# Side-chain changes in a minibinder against phosphate acyltransferase

The target was phosphate acyltransferase from Pseudomonadota.

Target sequence: MSDELGQQRPERQIRVLVDGHGGDDAPEMVLDALQQVLSPAFASQFLLPLTFGIVGQEDLLRPLLEKRGLTDRVTLVPAADIIGMCDAPALALRRKKNSSIHVGARMVRDGDWDALVSAGNTGALMAVSKFILKTLPGIDRPAIASMIPASNNGRTLMLDAGANSECTSDHLVQFAIMGSCYMQAAEGIEYPRVGLLNIGSEEIKGTDVIKLTSAKLTDSELNYIGNVEGTDLFGNDVDVVVCDGFVGNVALKTMEGTARFLAENMRSELTSGLVAKTGALMARSALKRFKDKVNPGKYNGAPLLGLNGIVVKSHGGADADSFTCAIGVACREVSENLTDRITESVQELMDA

Starting binder sequence: SDNFTGKSREQLIADIAENEKKLAAAFAQMYKWGRKIKAADAKYMSTDPDEDPQEDKEALEELEAFERQFDKYEDEAVEIEIEISKDMIALAM

Structure prediction before any mutation:
Amino acid sequence: MSDELGQQRPERQIRVLVDGHGGDDAPEMVLDALQQVLSPAFASQFLLPLTFGIVGQEDLLRPLLEKRGLTDRVTLVPAADIIGMCDAPALALRRKKNSSIHVGARMVRDGDWDALVSAGNTGALMAVSKFILKTLPGIDRPAIASMIPASNNGRTLMLDAGANSECTSDHLVQFAIMGSCYMQAAEGIEYPRVGLLNIGSEEIKGTDVIKLTSAKLTDSELNYIGNVEGTDLFGNDVDVVVCDGFVGNVALKTMEGTARFLAENMRSELTSGLVAKTGALMARSALKRFKDKVNPGKYNGAPLLGLNGIVVKSHGGADADSFTCAIGVACREVSENLTDRITESVQELMDA
Amino acid sequence: SDNFTGKSREQLIADIAENEKKLAAAFAQMYKWGRKIKAADAKYMSTDPDEDPQEDKEALEELEAFERQFDKYEDEAVEIEIEISKDMIALAM
Repeated sequence: MSDELGQQRPERQIRVLVDGHGGDDAPEMVLDALQQVLSPAFASQFLLPLTFGIVGQEDLLRPLLEKRGLTDRVTLVPAADIIGMCDAPALALRRKKNSSIHVGARMVRDGDWDALVSAGNTGALMAVSKFILKTLPGIDRPAIASMIPASNNGRTLMLDAGANSECTSDHLVQFAIMGSCYMQAAEGIEYPRVGLLNIGSEEIKGTDVIKLTSAKLTDSELNYIGNVEGTDLFGNDVDVVVCDGFVGNVALKTMEGTARFLAENMRSELTSGLVAKTGALMARSALKRFKDKVNPGKYNGAPLLGLNGIVVKSHGGADADSFTCAIGVACREVSENLTDRITESVQELMDA
Repeated sequence: SDNFTGKSREQLIADIAENEKKLAAAFAQMYKWGRKIKAADAKYMSTDPDEDPQEDKEALEELEAFERQFDKYEDEAVEIEIEISKDMIALAM
């Protein structure tokens, strides 16, 4: 596309860098996902051209790229160090300054790439990304946002999913703004319903913070619908749910454990005898469609919201299909200019 | 009782109430260890492995030990919440 002066401007594109070493099955899982996102089927979801890179140890990644025929289609960004999945975030920040996560975050900071996606250590990814990218103006703490499936093909975004411990009311209001911006951009919901998660803590500080947050949200332009409970996460009655990171992380792990319990019991009943097995075999297509519909990998890709750059966390146990979903989240955030949306919304709240 | 737990309605209500108390205690431990981790993290960030490698090693070990304690109570909280969820599902049926 050329400007009116006849000068050729580069077309805007979506440039996503993936961490080659993060995740239980990296780097092979990451390379498999890169093959998927290079397909026309994936590209058809976006109006802008897509460009992908992988950051990591060149000696390990270059032969794997060559073996798969990806050398001309995926840019290799060298990084000397690897942050382990169980490394303390402080260790990672101090001792592994040339890690794939550090290098990737610097490339986003410097504008060489638009987004970083990693299945690596969540605490390290957040700590390093916050250190290098900083937060947007008006945001005190970044948050991890997790998408939860809800009834009637609904989706609920929960913030914070483990980035922060104790939060002030201002932190929670900022999370509500960021979550609303995300749901507007990614899900096309013009006026997202916002709930404040009030789970089971009898601690007085939690009650005071929740009450003050509720008052601030009631006075805001956000579509605040009041306090919500853990069961409302699944009911398609709320679009954005806000809580501190300890509450959020327990809620997510509880959802996963409860879902596993239900799936295991269904499998046990469907394999419990000849009649049950015959019925399951006859309904195999329907059972497969159901399994695909509730597949948690379809919701993989937790944005780290509030950073001055786009960073998406994939589950460490993700397979290639799940990691591809996380790359899609990053591509959508870039396409929708999410950081600009958050900046504008925070400024509007501060001016009101 | 005609639910998958085999518990009566009264037993489900009692078990949920008891587990909510245990959940509150587990969260209290999580916040306690979370504050200890924050302090231990700050301490580790202030050490210098080149000047005092033994102090640096001990600070990291302490941080990692506190993280294991937090993980223990987080796992406990999740287990309790899953049991509450199971009993709540049965109560709704």

All structures and outcomes described here were computed predictions, and none was measured in an experiment.

## Candidate 1: asparagine in place of Ser85

Asparagine replaced Ser85, in the binder's second helix, where the serine only grazed the target's Thr254 and Thr258. The change was predicted to be beneficial, and this candidate became the best design so far.

Asn85 formed a hydrogen bond with target Thr258, while binder Leu60 lost contact with target Leu91. The longer amide side chain probably reached the threonine more easily than serine could.

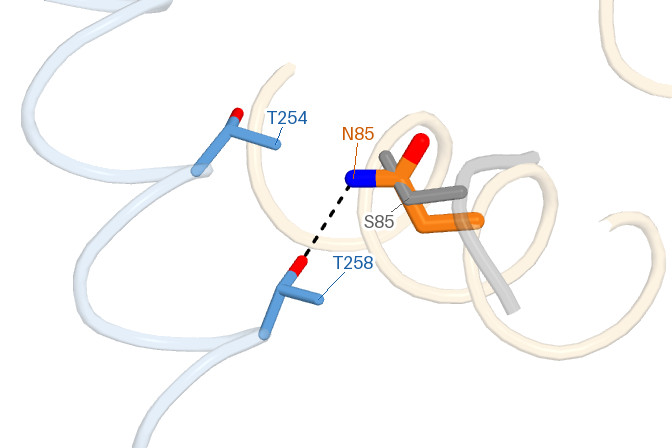
Asparagine in place of binder Ser85 beside target Thr254 and Thr258, with the old side chain gray, the new one orange and the target's residues blue. These views use one predicted model apiece and draw its polar contacts as dashes; some don't hold up in repeat predictions, and the text doesn't count them.

## Candidate 2: glycine in place of Ala40, aspartate in place of Glu81

Ala40, in the binder's first helix, had no lasting contact with the target, while Glu81, in the second, rested against target Thr254. With glycine and aspartate in their places, the modelled interaction got stronger, and both changes were carried forward.

Gly40 also stayed clear of the target. Asp81 kept the contact with Thr254 and added a hydrogen bond to it. The shorter side chain may have placed its carboxylate better, although the two changes were not tested separately.

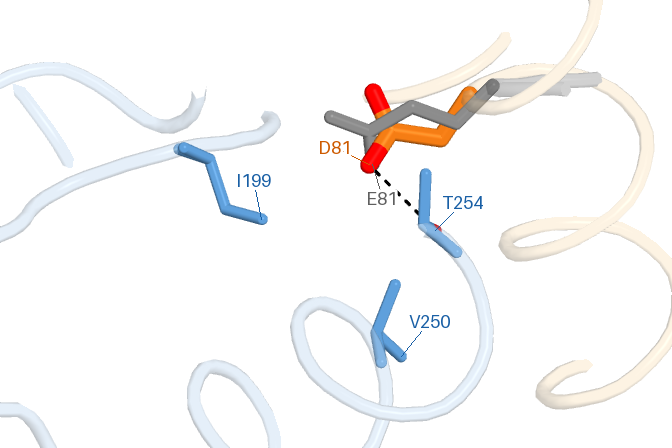
Aspartate in place of binder Glu81, with target Ile199, Val250 and Thr254.

## Candidate 3: isoleucine in place of Leu23, methionine in place of Ser46

Both changes fell in the binder's first helix, where Leu23 lay against target Gly200 and Ser46 had no regular partner on the target. The pair was predicted to be neutral and was not kept.

Ile23 only brushed target Ile199 and Gly200, Met46 found no partner, and binder Tyr31 lost contact with target Ile204. These peripheral contacts apparently mattered little.

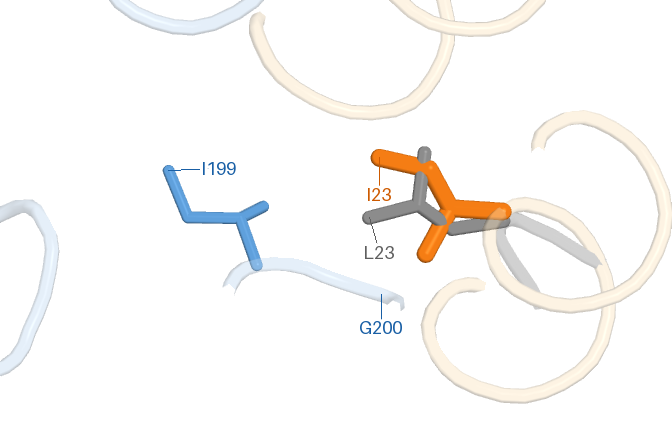
Isoleucine in place of binder Leu23, near target Ile199 and Gly200.

## Candidate 4: leucine in place of Lys22

Leucine replaced Lys22, a residue of the binder's first helix that did not engage the target. The modelled interaction was essentially unchanged, so the lysine stayed.

Leu22 did not engage the target either, and binder Ala24 lost contact with target Ser201. A hydrophobic side chain presumably had little to offer with no surface within reach.

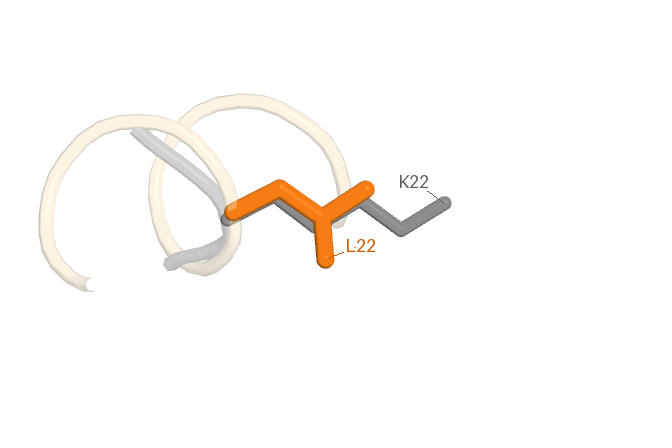
Leucine in place of binder Lys22, with no target residue close enough to be drawn.

## Candidate 5: leucine in place of Phe27, serine in place of Asn85

Phe27, in the binder's first helix, covered the target's Ile199, Gly200, Val247 and Val250, and binder Asn85 was hydrogen-bonded to target Thr258. Introducing leucine and restoring serine weakened the modelled interaction, and neither change was retained.

Leu27 made only a glancing contact with Val250. Ser85 touched Thr258 without the hydrogen bond, and the contact between binder Ala24 and target Ser201 disappeared. Undoing the first candidate's gain could account for the decline, so the leucine's share remained uncertain.

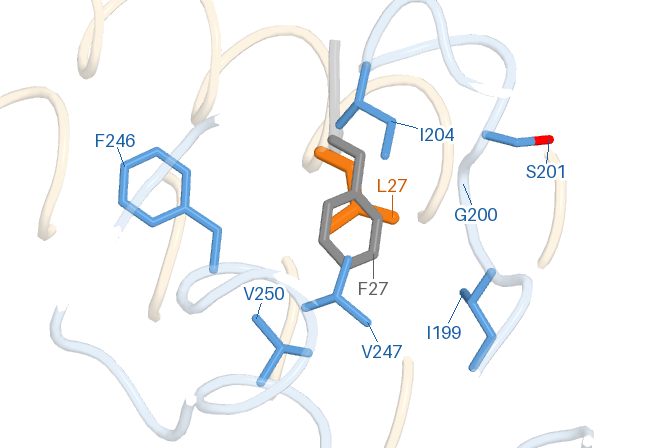
Leucine in place of binder Phe27, with target Ile199, Gly200, Ser201, Ile204, Phe246, Val247 and Val250.

## Candidate 6: lysine in place of Tyr31, alanine in place of Met45, glutamine in place of Val78

In the binder's first helix, Tyr31 lay against target Glu166, Ile204, Asp244 and Phe246 and hydrogen-bonded to Asp244, while Met45 leaned on target Arg94. Val78, in the second helix, met target Val250 and Lys253. Replacing all three was predicted to be strongly deleterious, and the candidate was dropped.

The binder could no longer be placed reliably, so its new contacts were unknown. Losing an aromatic ring and hydrophobic surface at separate sites may have removed too much support, but no single change could be blamed.

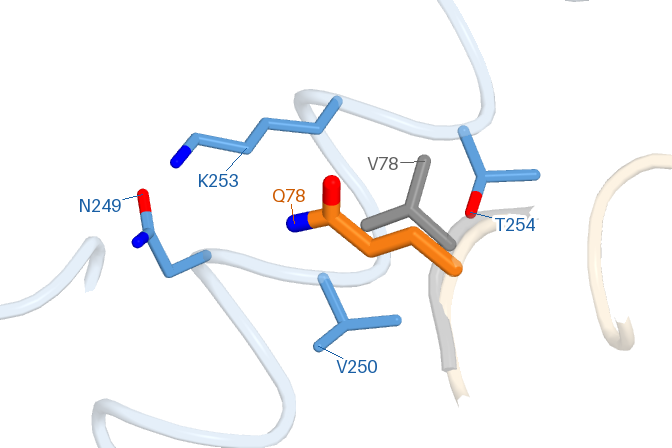
Glutamine in place of binder Val78, laid onto the earlier design's pose, with target Asn249, Val250, Lys253 and Thr254.

## Candidate 7: asparagine in place of Tyr31, glutamine in place of Glu74, alanine in place of Val78

Binder Tyr31 and Val78 started with the contacts just described. Glu74, in the binder's second helix, formed a hydrogen bond with target Asn249 and a salt bridge with target Lys253. The modelled interaction became much weaker, leaving the best design so far as it was.

Asn31 just skimmed target Glu166 and Phe246, with no bond to Asp244. Gln74 still bonded to Asn249 and touched Lys253, but an uncharged amide cannot form a salt bridge. Ala78 reached Lys253 but not Val250, and binder Phe27 lost target Gly200. The polar and hydrophobic losses probably added up.

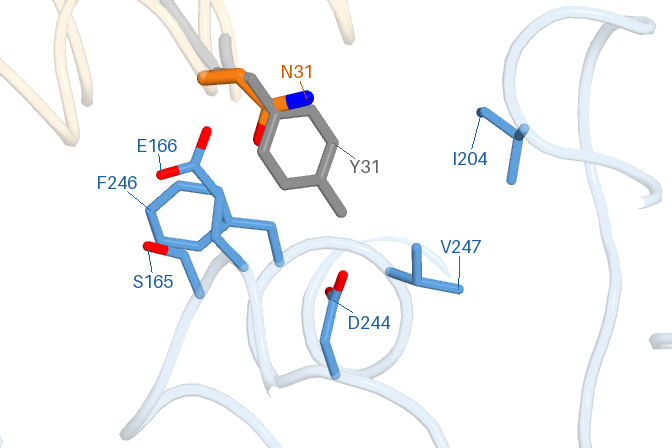
Asparagine in place of binder Tyr31, with target Ser165, Glu166, Ile204, Asp244, Phe246 and Val247.

## Candidate 8: arginine in place of Glu74, valine in place of Ile89

Binder Glu74 paired with target Asn249 and Lys253, while Ile89, farther along the same helix, lightly touched target Thr258 and Leu262. Arginine and valine together were predicted to be deleterious and were discarded.

Arg74 lay against Lys253, bringing two positive charges together, and made no hydrogen bond to Asn249. Val89 fell out of steady contact. Binder Ala24 and Pro49 also parted from target Ser201 and Arg95, respectively. Turning attraction into repulsion was the likeliest cause, though the shorter Val89 may have contributed.

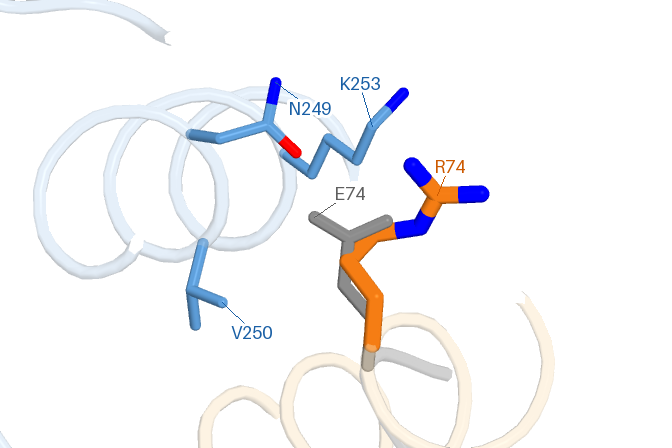
Arginine in place of binder Glu74, with target Asn249, Val250 and Lys253.

## Candidate 9: alanine in place of Glu79

Alanine replaced Glu79, which sat in the binder's second helix without a lasting target contact. This change was predicted to be neutral and was not adopted.

Ala79 likewise made no contact. Although next in sequence to the interface residue Val78, this position probably pointed away from the target, as neighbours in a helix face different directions.

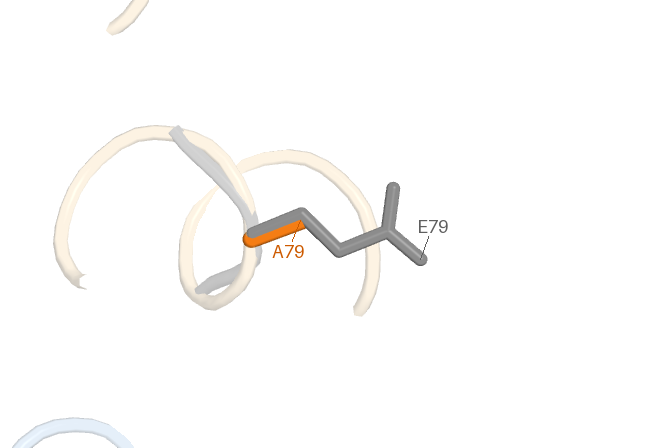
Alanine in place of binder Glu79, with no target residue near enough to be shown.

## Candidate 10: serine in place of Phe70, arginine in place of Val78

In the binder's second helix, Phe70 rested on target Phe246, and Val78 on target Val250 and Lys253. With serine and arginine there, the modelled interaction weakened sharply, and the candidate was set aside.

The prediction gave no trustworthy arrangement of the complex, so explanations were tentative. A small polar serine would cover Phe246 poorly, and arginine would bring positive charge near Lys253.

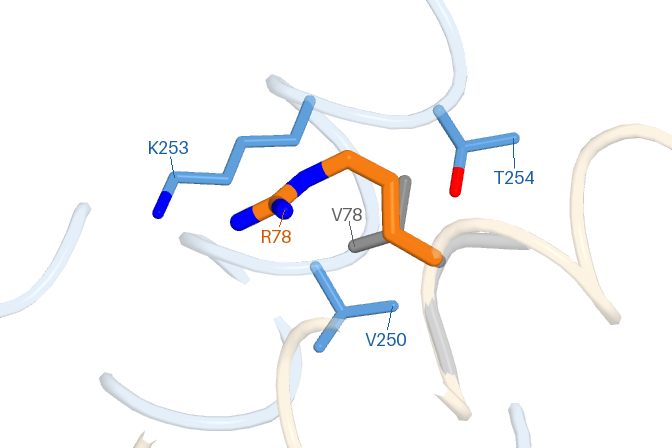
Arginine in place of binder Val78, laid onto the earlier design's pose, with target Val250, Lys253 and Thr254.

## Candidate 11: tyrosine in place of Glu64, leucine in place of Phe70, tryptophan in place of Asp81

All three positions lay in the binder's second helix. Glu64 had no steady partner, Phe70 contacted target Phe246, and Asp81 touched and hydrogen-bonded to target Thr254. The combination was predicted to be beneficial and became the best design so far, with all three changes carried forward.

Tyr64 settled against target Ala88 and hydrogen-bonded to its backbone, while Leu70 preserved the contact with Phe246. Trp81 gave up the hydrogen bond but spread across target Ile199, Val250, Ala251 and Thr254. Binder Ala24, Phe27 and Tyr31 lost target Ser201, Gly200 and Ile204, respectively. The indole's cover of a largely hydrophobic patch and the new tyrosine contact plausibly outweighed these losses, but their contributions could not be separated.

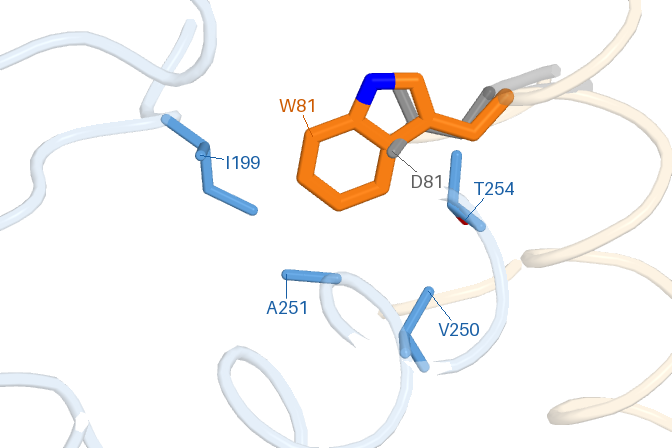
Tryptophan in place of binder Asp81, with target Ile199, Val250, Ala251 and Thr254.

## Candidate 12: phenylalanine in place of Tyr31, tyrosine in place of Trp81

Binder Tyr31 now contacted target Glu166, Asp244 and Phe246, still hydrogen-bonding to Asp244, and binder Trp81 covered the patch around target Val250. Exchanging these aromatic residues was predicted to be highly deleterious, so both originals stayed.

Phe31 touched target Ser165, Glu166, Ile204 and Phe246, but had no hydroxyl to offer Asp244. Tyr81 kept target Ile199 and Thr254 while losing Val250 and Ala251, and binder Phe27 also lost Ile199. Aromatic character alone seemed insufficient: the hydroxyl at 31, the larger ring at 81, or both probably mattered.

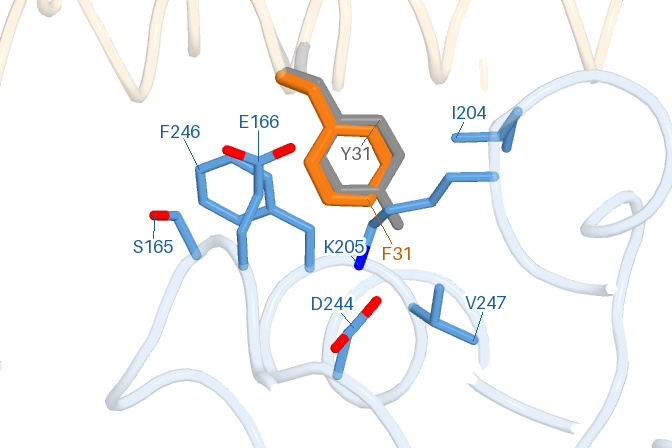
Phenylalanine in place of binder Tyr31, with target Ser165, Glu166, Ile204, Lys205, Asp244, Phe246 and Val247.

## Candidate 13: leucine in place of Tyr31, glutamate in place of Leu63, valine in place of Leu70

Binder Tyr31 held its bond to target Asp244 alongside Glu166 and Phe246. In the binder's second helix, Leu63 grazed target Ala88 and Ala90, and Leu70 met Phe246. The modelled interaction got weaker with the three replacements, and none was kept.

Leu31 retained only Glu166. Glu63 brushed target Ala88 and Pro89, Val70 still reached Phe246, and binder Pro49 gained contact with target Arg94. The clearest loss was the tyrosine's ring contact and hydrogen bond, a likely but unproven cause.

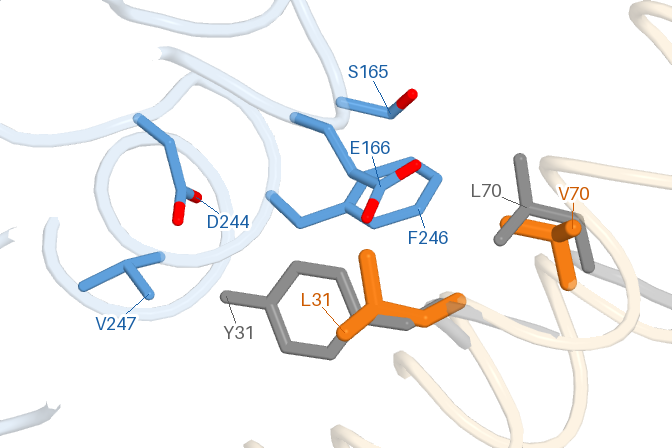
Leucine in place of binder Tyr31 and valine in place of binder Leu70, with target Ser165, Glu166, Asp244, Phe246 and Val247.

## Candidate 14: aspartate in place of Glu74

Aspartate shortened the side chain of binder Glu74, the partner of target Asn249 and Lys253. The prediction was neutral, and glutamate remained.

Asp74 kept both the hydrogen bond and the salt bridge. Together with the glutamine and arginine candidates, this suggested that negative charge mattered more here than length.

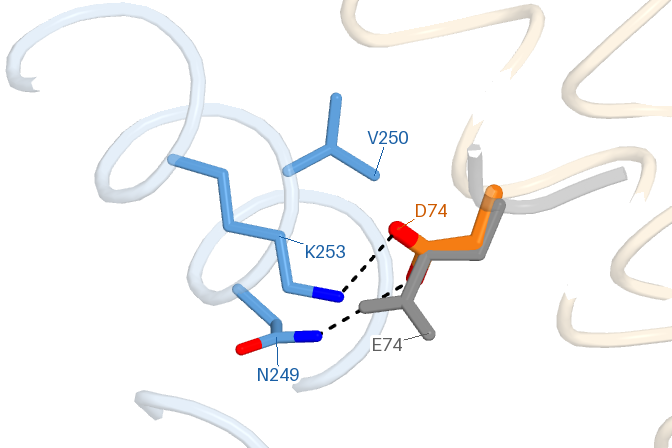
Aspartate in place of binder Glu74, with target Asn249, Val250 and Lys253.

## Candidate 15: leucine in place of Phe27

Leucine alone replaced binder Phe27, which at this stage contacted target Ile199, Val247 and Val250. The modelled interaction stayed about the same, and the change was not taken forward.

Leu27 only skimmed Val250, while binder Pro49 gained contact with target Arg95. The contacts did not readily explain this tolerance. Binder Trp81 may have compensated by covering Ile199 and Val250, or the decline in candidate 5 may have come mainly from losing Asn85.

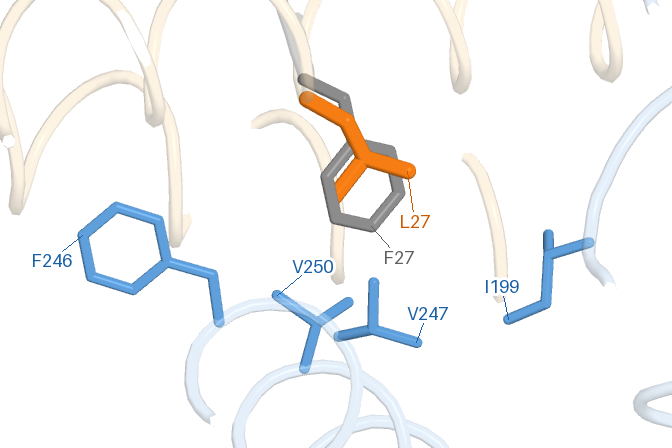
Leucine in place of binder Phe27, with target Ile199, Phe246, Val247 and Val250.

## Candidate 16: tyrosine in place of Leu60 and of Val78

In the binder's second helix, Leu60 lay against target Leu91, and Val78 against target Val250 and Lys253. Tyrosine at both positions was predicted to be deleterious, and the best design so far stood.

Tyr60 kept Leu91 and added target Ala88. Tyr78 touched target Lys253 and Thr254 but left Val250, and binder Pro49 picked up target Arg95. The bulky ring may have fitted less well than valine beside Val250, though Tyr60 could also have been responsible.

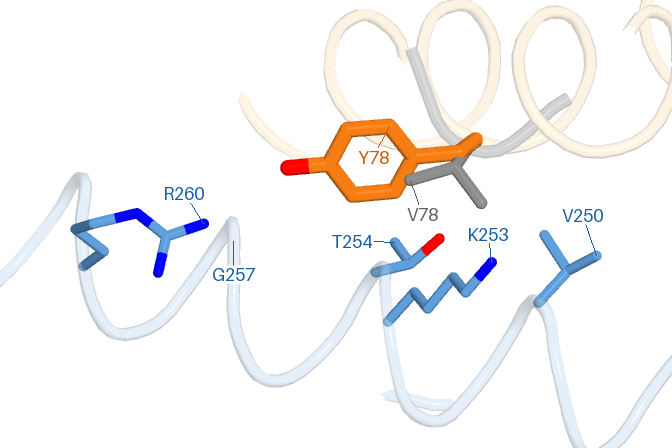
Tyrosine in place of binder Val78, with target Val250, Lys253, Thr254, Gly257 and Arg260.

## The final design

Candidate 11 was the best overall, carrying Gly40, Tyr64, Leu70, Trp81 and Asn85. Its modelled interaction was much stronger than that of the starting binder, and its interface was predicted with confidence.

Final binder sequence: SDNFTGKSREQLIADIAENEKKLAAAFAQMYKWGRKIKAGDAKYMSTDPDEDPQEDKEALEELYAFERQLDKYEDEAVEIWIEINKDMIALAM

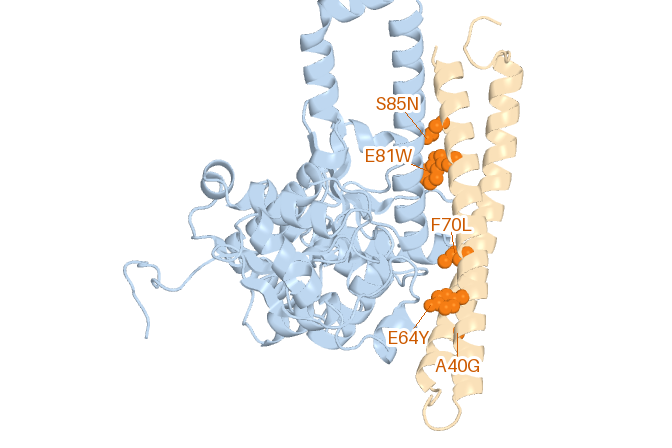
The whole final complex, with the target pale blue, the binder pale orange and the side chains that differ from the start as orange spheres.

## What the target wants from a binder

The predictions favored hydrophobic cover of the target's Ile199, Phe246, Val250 and Ala251. The best binder supplied a large tryptophan at 81, a compact valine at 78 and leucine at 70, supported by Phe27, Met30 and Ala77. Leucine was tolerated at 27 with Trp81 present.

Around that patch, the predictions favored matched polar partners: tyrosine at binder position 31 for target Asp244, either acidic residue at 74 for target Asn249 and Lys253, and asparagine at 85 for target Thr258. Binder Tyr64 added a bond to the backbone of target Ala88. The salt bridges from binder Arg35 to target Glu166 and from binder Asp56 to target Arg94 and Arg95 were present in both the starting and final designs, but went untested.

The predictions argued against replacing binder Tyr31 or Val78, shrinking Trp81, putting a small polar residue at 70, or placing positive charge near target Lys253. Each warning came from combined changes, leaving the individual costs uncertain. Changes at binder positions 22 and 79, out of the target's reach, brought no predicted gain.